Student: Which surface of the target does this nanobody cover?

Tutor: A mostly helical face of a TerB family tellurite resistance protein from Cytophagales, where hydrophobic patches lie among charged side chains. Every structure and binding outcome here comes from computation, not experiment.

Student: Here are the chains, each numbered sequentially, with no antibody scheme.

Target: MSEEILRLVHQAHALTEQSAATETDYWQRKKMILADLSLHLVQAALRQERPDAQELKRYLFSVLTVADGFLDDVELKPMAEVLLRAATPGQLPQ

Starting binder: DVQLQESGGGLVQAGGSLRLSCAASGSISSLFDIGWWRQAPGKEREFVARILFGRITDLADSVKGRFTISIDSAENTLALQMNRLKPEDTAVYYCFALDTGLYWGQGTQVTVSS

Here is the predicted structure of the unmutated complex.
Amino acid sequence: MSEEILRLVHQAHALTEQSAATETDYWQRKKMILADLSLHLVQAALRQERPDAQELKRYLFSVLTVADGFLDDVELKPMAEVLLRAATPGQLPQ
Amino acid sequence: DVQLQESGGGLVQAGGSLRLSCAASGSISSLFDIGWWRQAPGKEREFVARILFGRITDLADSVKGRFTISIDSAENTLALQMNRLKPEDTAVYYCFALDTGLYWGQGTQVTVSS
């Protein structure tokens, strides 16, 4: 089941990656970037029996920072910063 | 571990330009995510620009059309070309890299006078 899902996601990711790299409309490009990162997150969730924590944090950080641009009533940047600190304890810009 | 060092900050008049550079200890083009965040006094850090998977550029809405982000593979540096600068762009600019963890440079001050 996971192997077939990963095969289908790989095919979809090839399309979203191409769109994200070549799209010229600003908001359509942002949308394709969000879609592409979401497919990476599915891969991270299914690639191993226990998903790699650092990989999940990387994709969640990137998803939150893109998604923030689409939300008017919720600020996601503080959440992304929490993930930032948790991923590299003691490595904070001062 | 990735070590990052910013350079190119300074004082510039509104409407002017600056080019920031970020040198990295490892291959920049192989990083998952590399880019720039900034922090103005009394404000939270703000995303500016990034390159995902070495090829997909992503810019904040506030800087689109004015800033350009690029990788110089020969110099192994990340560049941020900032044009038509505004006083609102005044901030400490931090290079960041996402690899095995999140890594930050020390920051470089950009001050835009009116």

The first step is D33→Q, in CDR1. What happens?

Tutor: It ranks higher and is carried forward. Both aspartate and glutamine hydrogen-bond to target S62, so that bond alone doesn't explain the gain. A longer, neutral side chain may suit the site better, although binder R50 stops resting against target S62 and binder T57 loses a hydrogen bond to target R29.

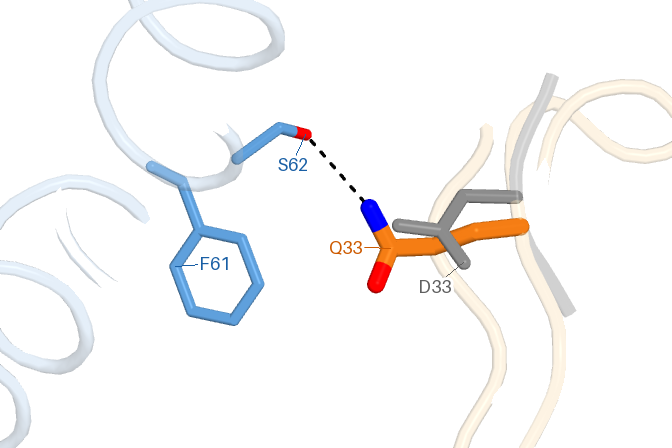
D33→Q beside target F61 and S62, with the old side chain gray, the new one orange and target residues blue. Dashes in these pictures mark polar contacts in a single prediction; the text counts only contacts that most of the models share.

Student: What about I56→G + D58→N, in CDR2?

Tutor: Predicted affinity decreases sharply, and no reliable binding mode emerges. Binder I56 lay against target A20, A21 and I33, while binder D58 touched I33 and formed a salt bridge with target K30. Glycine removes the hydrophobic side chain and asparagine the charge; either loss could be responsible.

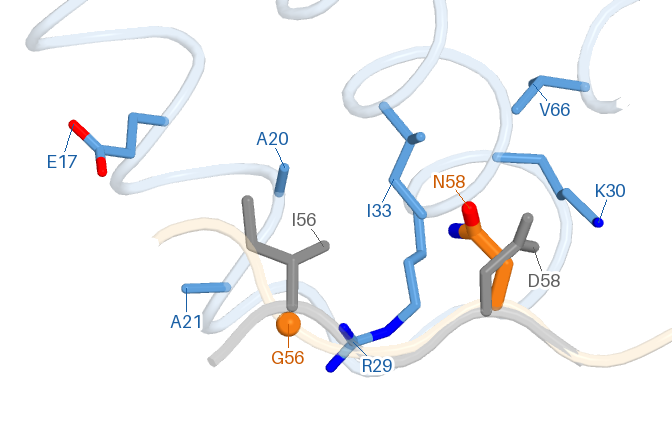
I56→G + D58→N laid onto the earlier pose, near target A20, A21, K30 and I33.

Student: And L52→V, in the same loop?

Tutor: It ranks far lower, with no dependable placement on the target. Leucine only grazes target I33 and L37, so contacts don't explain the drop. Perhaps it supports the loop's shape in a way the shorter, beta-branched valine cannot.

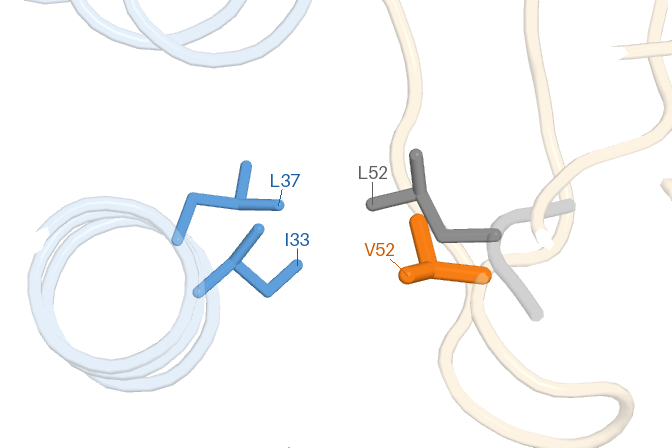
L52→V near target I33 and L37.

Student: How does L102→E fare in CDR3?

Tutor: It is computed to be strongly unfavorable. Leucine sat against target L84, whereas the variant has no convincing docked position. Putting a carboxylate against that hydrophobic patch is probably costly.

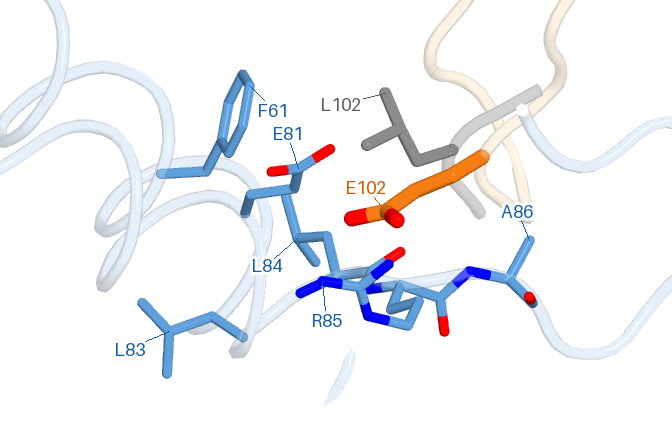
L102→E laid onto the earlier pose, near target F61, E81 and L84.

Student: What does R50→K + L52→V do in CDR2?

Tutor: The pair ranks far lower, leaving the complex uncertain. Binder R50 hydrogen-bonded to target T65 and the backbone of target S62, which lysine may struggle to bridge. But L52→V causes a large drop alone, so we can't judge lysine separately.

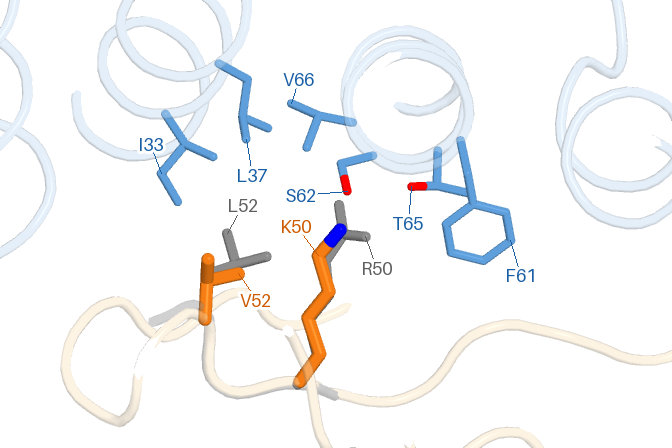
R50→K + L52→V laid onto the earlier pose, near target I33, L37, S62 and T65.

Student: Back in CDR3, what about L102→F?

Tutor: Predicted affinity is about unchanged, so leucine stays. The ring keeps the contact with target L84 and reaches target F61 and A87. Small gains appear elsewhere, but binder R50 loses its bond to the backbone of target S62, and these effects may cancel.

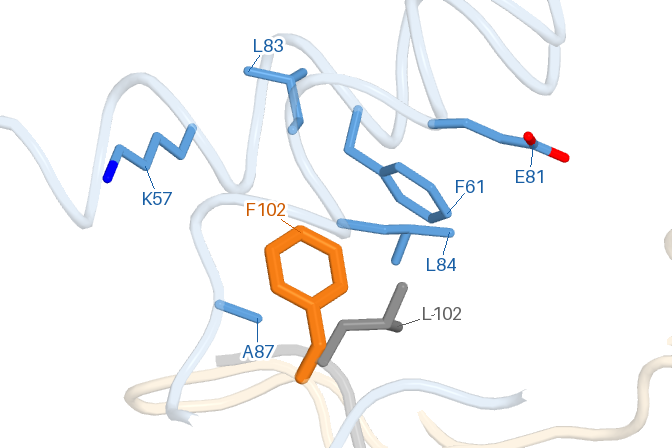
L102→F among target F61, L84 and A87.

Student: And D99→A, also in CDR3?

Tutor: It ranks about the same and isn't kept. Either residue hydrogen-bonds to target R58 through its backbone, which suggests the carboxylate adds little. Binder T57 also regains its bond to target R29.

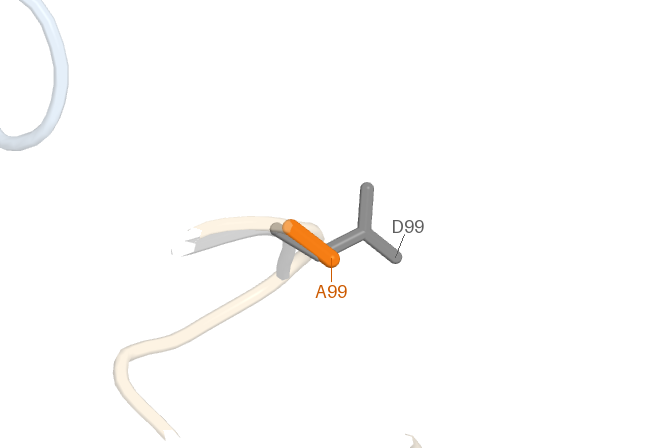
D99→A, with no target residue close enough to draw.

Student: What comes of T57→S, in CDR2?

Tutor: It is computed to be roughly neutral, so threonine remains. Threonine only brushes target R29 and I33, while serine bonds to R29 through both backbone and side chain. Possibly offsetting that, binder W37 loses contact with target T65, and binder R50 its bond to the backbone of target S62.

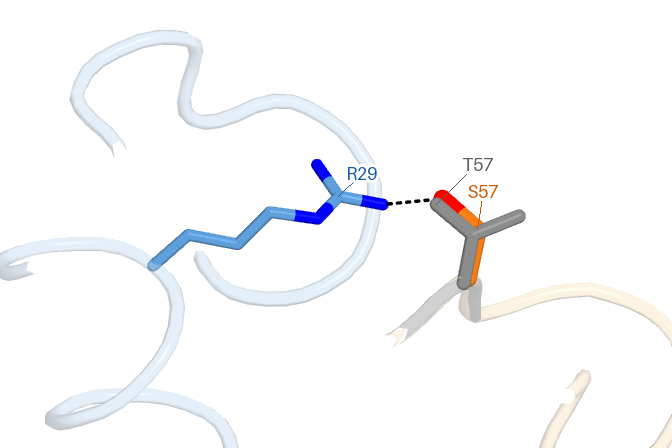
T57→S beside target R29.

Student: And T57→Y?

Tutor: Predicted affinity increases, and Y57 joins Q33 in the best design so far. Tyrosine both hydrogen-bonds to target R29 and lies against it, although binder D58 fits less closely against target K30. Aromatic rings often pair well with arginine, which may contribute here.

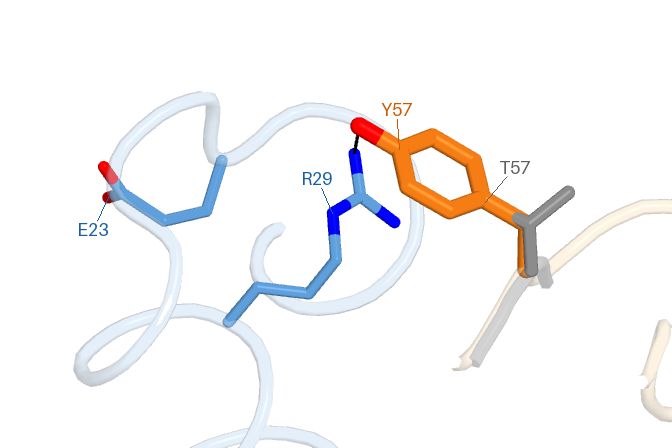
T57→Y near target E23 and R29.

Student: How about R55→Y, nearby in CDR2?

Tutor: That replacement ranks far lower and yields no trustworthy complex. Arginine rested on target E17 and formed a salt bridge with it. Tyrosine cannot supply the positive charge, a likely reason for the drop.

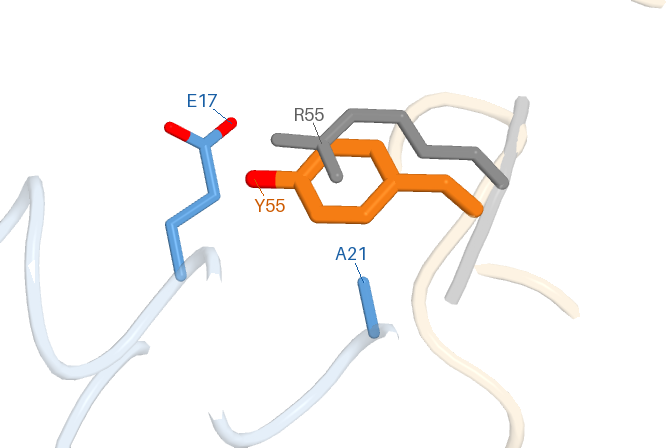
R55→Y laid onto the earlier pose, near target E17 and A21.

Student: What happens with its neighbor, I56→Q?

Tutor: It ranks lower. Glutamine still touches target A20 and A21 and adds a hydrogen bond to target D36, but gives up isoleucine's contact with target I33. Binder Y57 also loses a bond to target R29, and binder L98 its contact with target L84. The new polar bond apparently doesn't repay those losses.

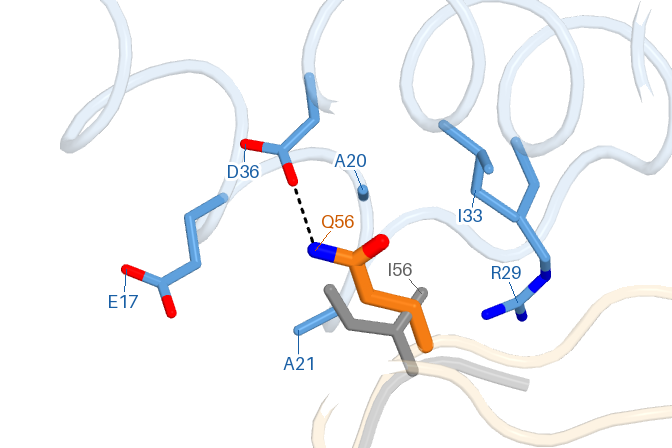
I56→Q among target A20, A21, I33 and D36.

Student: In CDR1, what does Q33→S do?

Tutor: Predicted affinity decreases greatly, and the binder's placement becomes unreliable. Glutamine hydrogen-bonded to target S62, as the original aspartate did. Serine is polar too, but may be too short to reach.

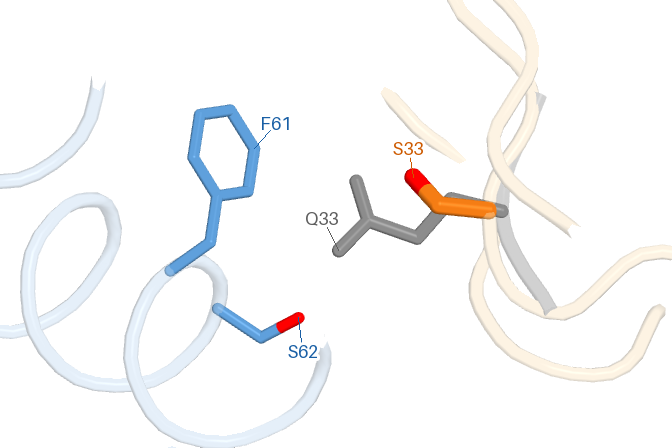
Q33→S laid onto the earlier pose, beside target F61 and S62.

Student: What about F96→I + L102→F, in CDR3?

Tutor: This step is computed to be favorable, and both replacements enter the best design so far. Binder F96 had no consistent target contact, whereas isoleucine meets target L84. Binder F102 extends beyond L84 to target K57, R58, F61 and A87. Framework contacts shift too: binder W37 trades target K77 for F61, and binder E44 and E46 reach target P78 and K77, respectively. Meanwhile, binder F53 leaves target Y59, and binder L98 leaves L84.

The smaller residue at 96 may make room for the ring at 102. But L102→F alone was neutral in an earlier design, and F96→I has no separate comparison, so the credit belongs to the pair.

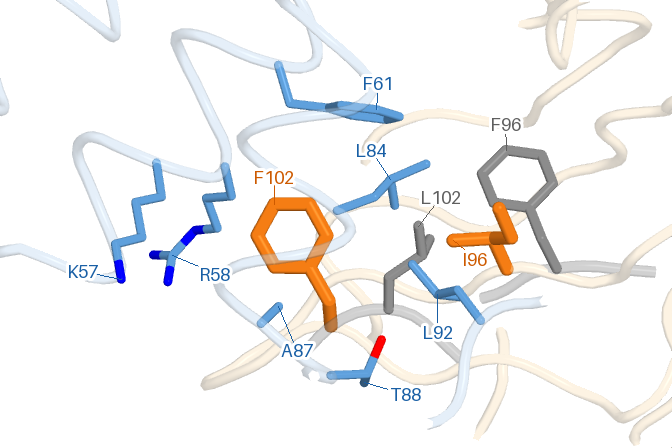
F96→I + L102→F among target K57, R58, F61, L84 and A87.

Student: How does Y57→L compare, in CDR2?

Tutor: The ranking hardly moves, and tyrosine stays. In this design, tyrosine holds target R29 only through a backbone hydrogen bond, and leucine merely skims target R29 and I33. So the ring seems dispensable here, and contacts don't fully explain its earlier advantage over threonine.

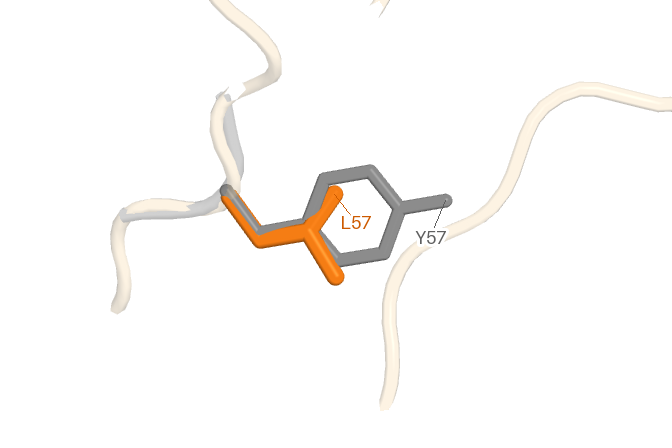
Y57→L, with no target residue near enough to show.

Student: And L52→Q, in that loop?

Tutor: It ranks far lower. The binder adopts a different pose, with glutamine lightly touching target T65 and K77 where leucine had skimmed target I33 and L37. As with valine, this suggests leucine helps organize the binding surface.

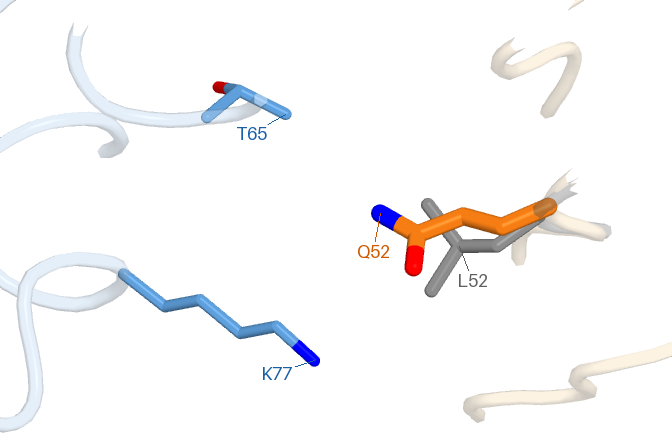
L52→Q near target T65 and K77, with the old binder laid onto the new pose.

Student: What about L52→P + L98→E, spanning CDR2 and CDR3?

Tutor: Together they are computed to be highly unfavorable, with no credible bound arrangement. Proline replaces the leucine near target I33 and L37 and could distort CDR2. Binder L98 lay against target R58 and F61, and although glutamate might pair with the arginine, it is a poor partner for the aromatic ring. The effects can't be separated.

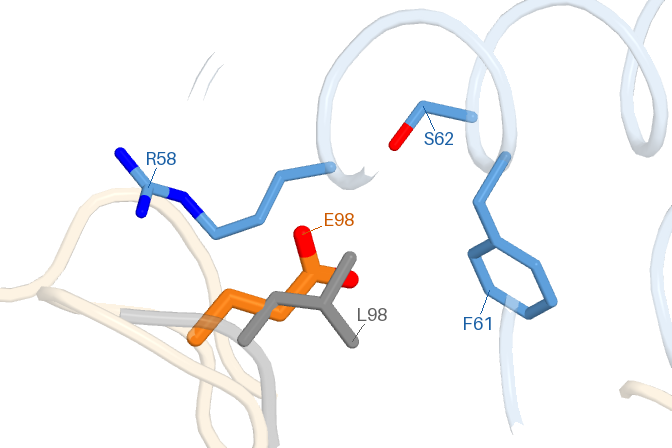
The L98→E replacement beside target R58, F61 and S62.

Student: And R55→L + F102→L, across the same loops?

Tutor: Predicted affinity decreases steeply, and the docking is unresolved. Leucine at 55 cannot form arginine's salt bridge to target E17, while leucine at 102 offers less surface to the patch around target F61, L84 and A87. Losing the charge fits the R55→Y result, but either replacement could contribute.

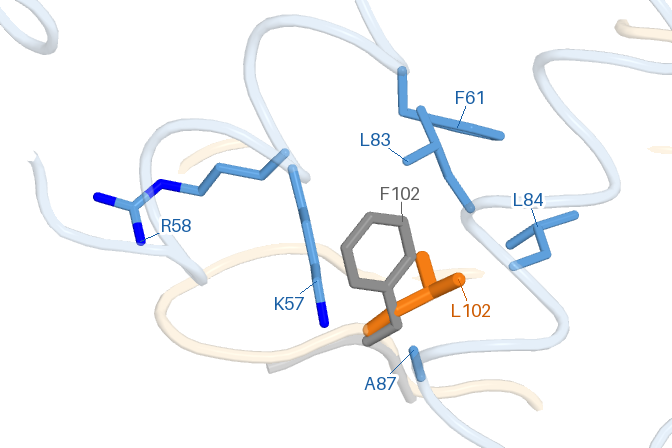
F102→L laid onto the earlier pose, among target K57, R58, F61, L84 and A87.

Student: Which design is best overall?

Tutor: The one carrying D33→Q + T57→Y + F96→I + L102→F. It ranks far higher than the start, though its interface is predicted with only moderate confidence.

Final binder: DVQLQESGGGLVQAGGSLRLSCAASGSISSLFQIGWWRQAPGKEREFVARILFGRIYDLADSVKGRFTISIDSAENTLALQMNRLKPEDTAVYYCIALDTGFYWGQGTQVTVSS

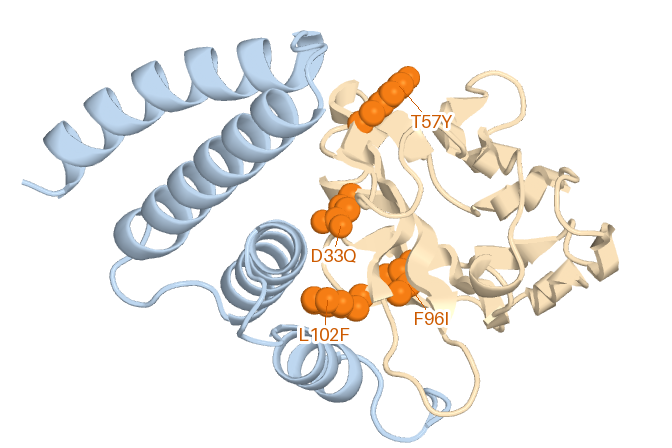
The whole final complex, with the target pale blue, the binder pale orange and side chains that differ from the start as orange spheres.

Student: So what does this target want from a binder?

Tutor: In CDR3, the predictions favor hydrophobic coverage of target F61, L84 and A87, supplied by binder I96 and F102 together, with L98 alongside. In CDR1, they favor glutamine at 33, reaching target S62. In CDR2, they favor a positive R55 facing target E17, a hydrophobic I56 against target A20, A21 and I33, and leucine at 52 despite its sparse contacts. Binder R50, bonding to target S62 and T65, and binder D58, pairing with target K30, also look worth keeping, though neither is changed alone.

Binder positions 57 and 99 are more forgiving: tyrosine or leucine serves at the former, aspartate or alanine at the latter. The predictions argue against an acid at 102, serine at 33, removing the charge at 55, replacing leucine at 52, or trading hydrophobic contact at 56 for a hydrogen bond.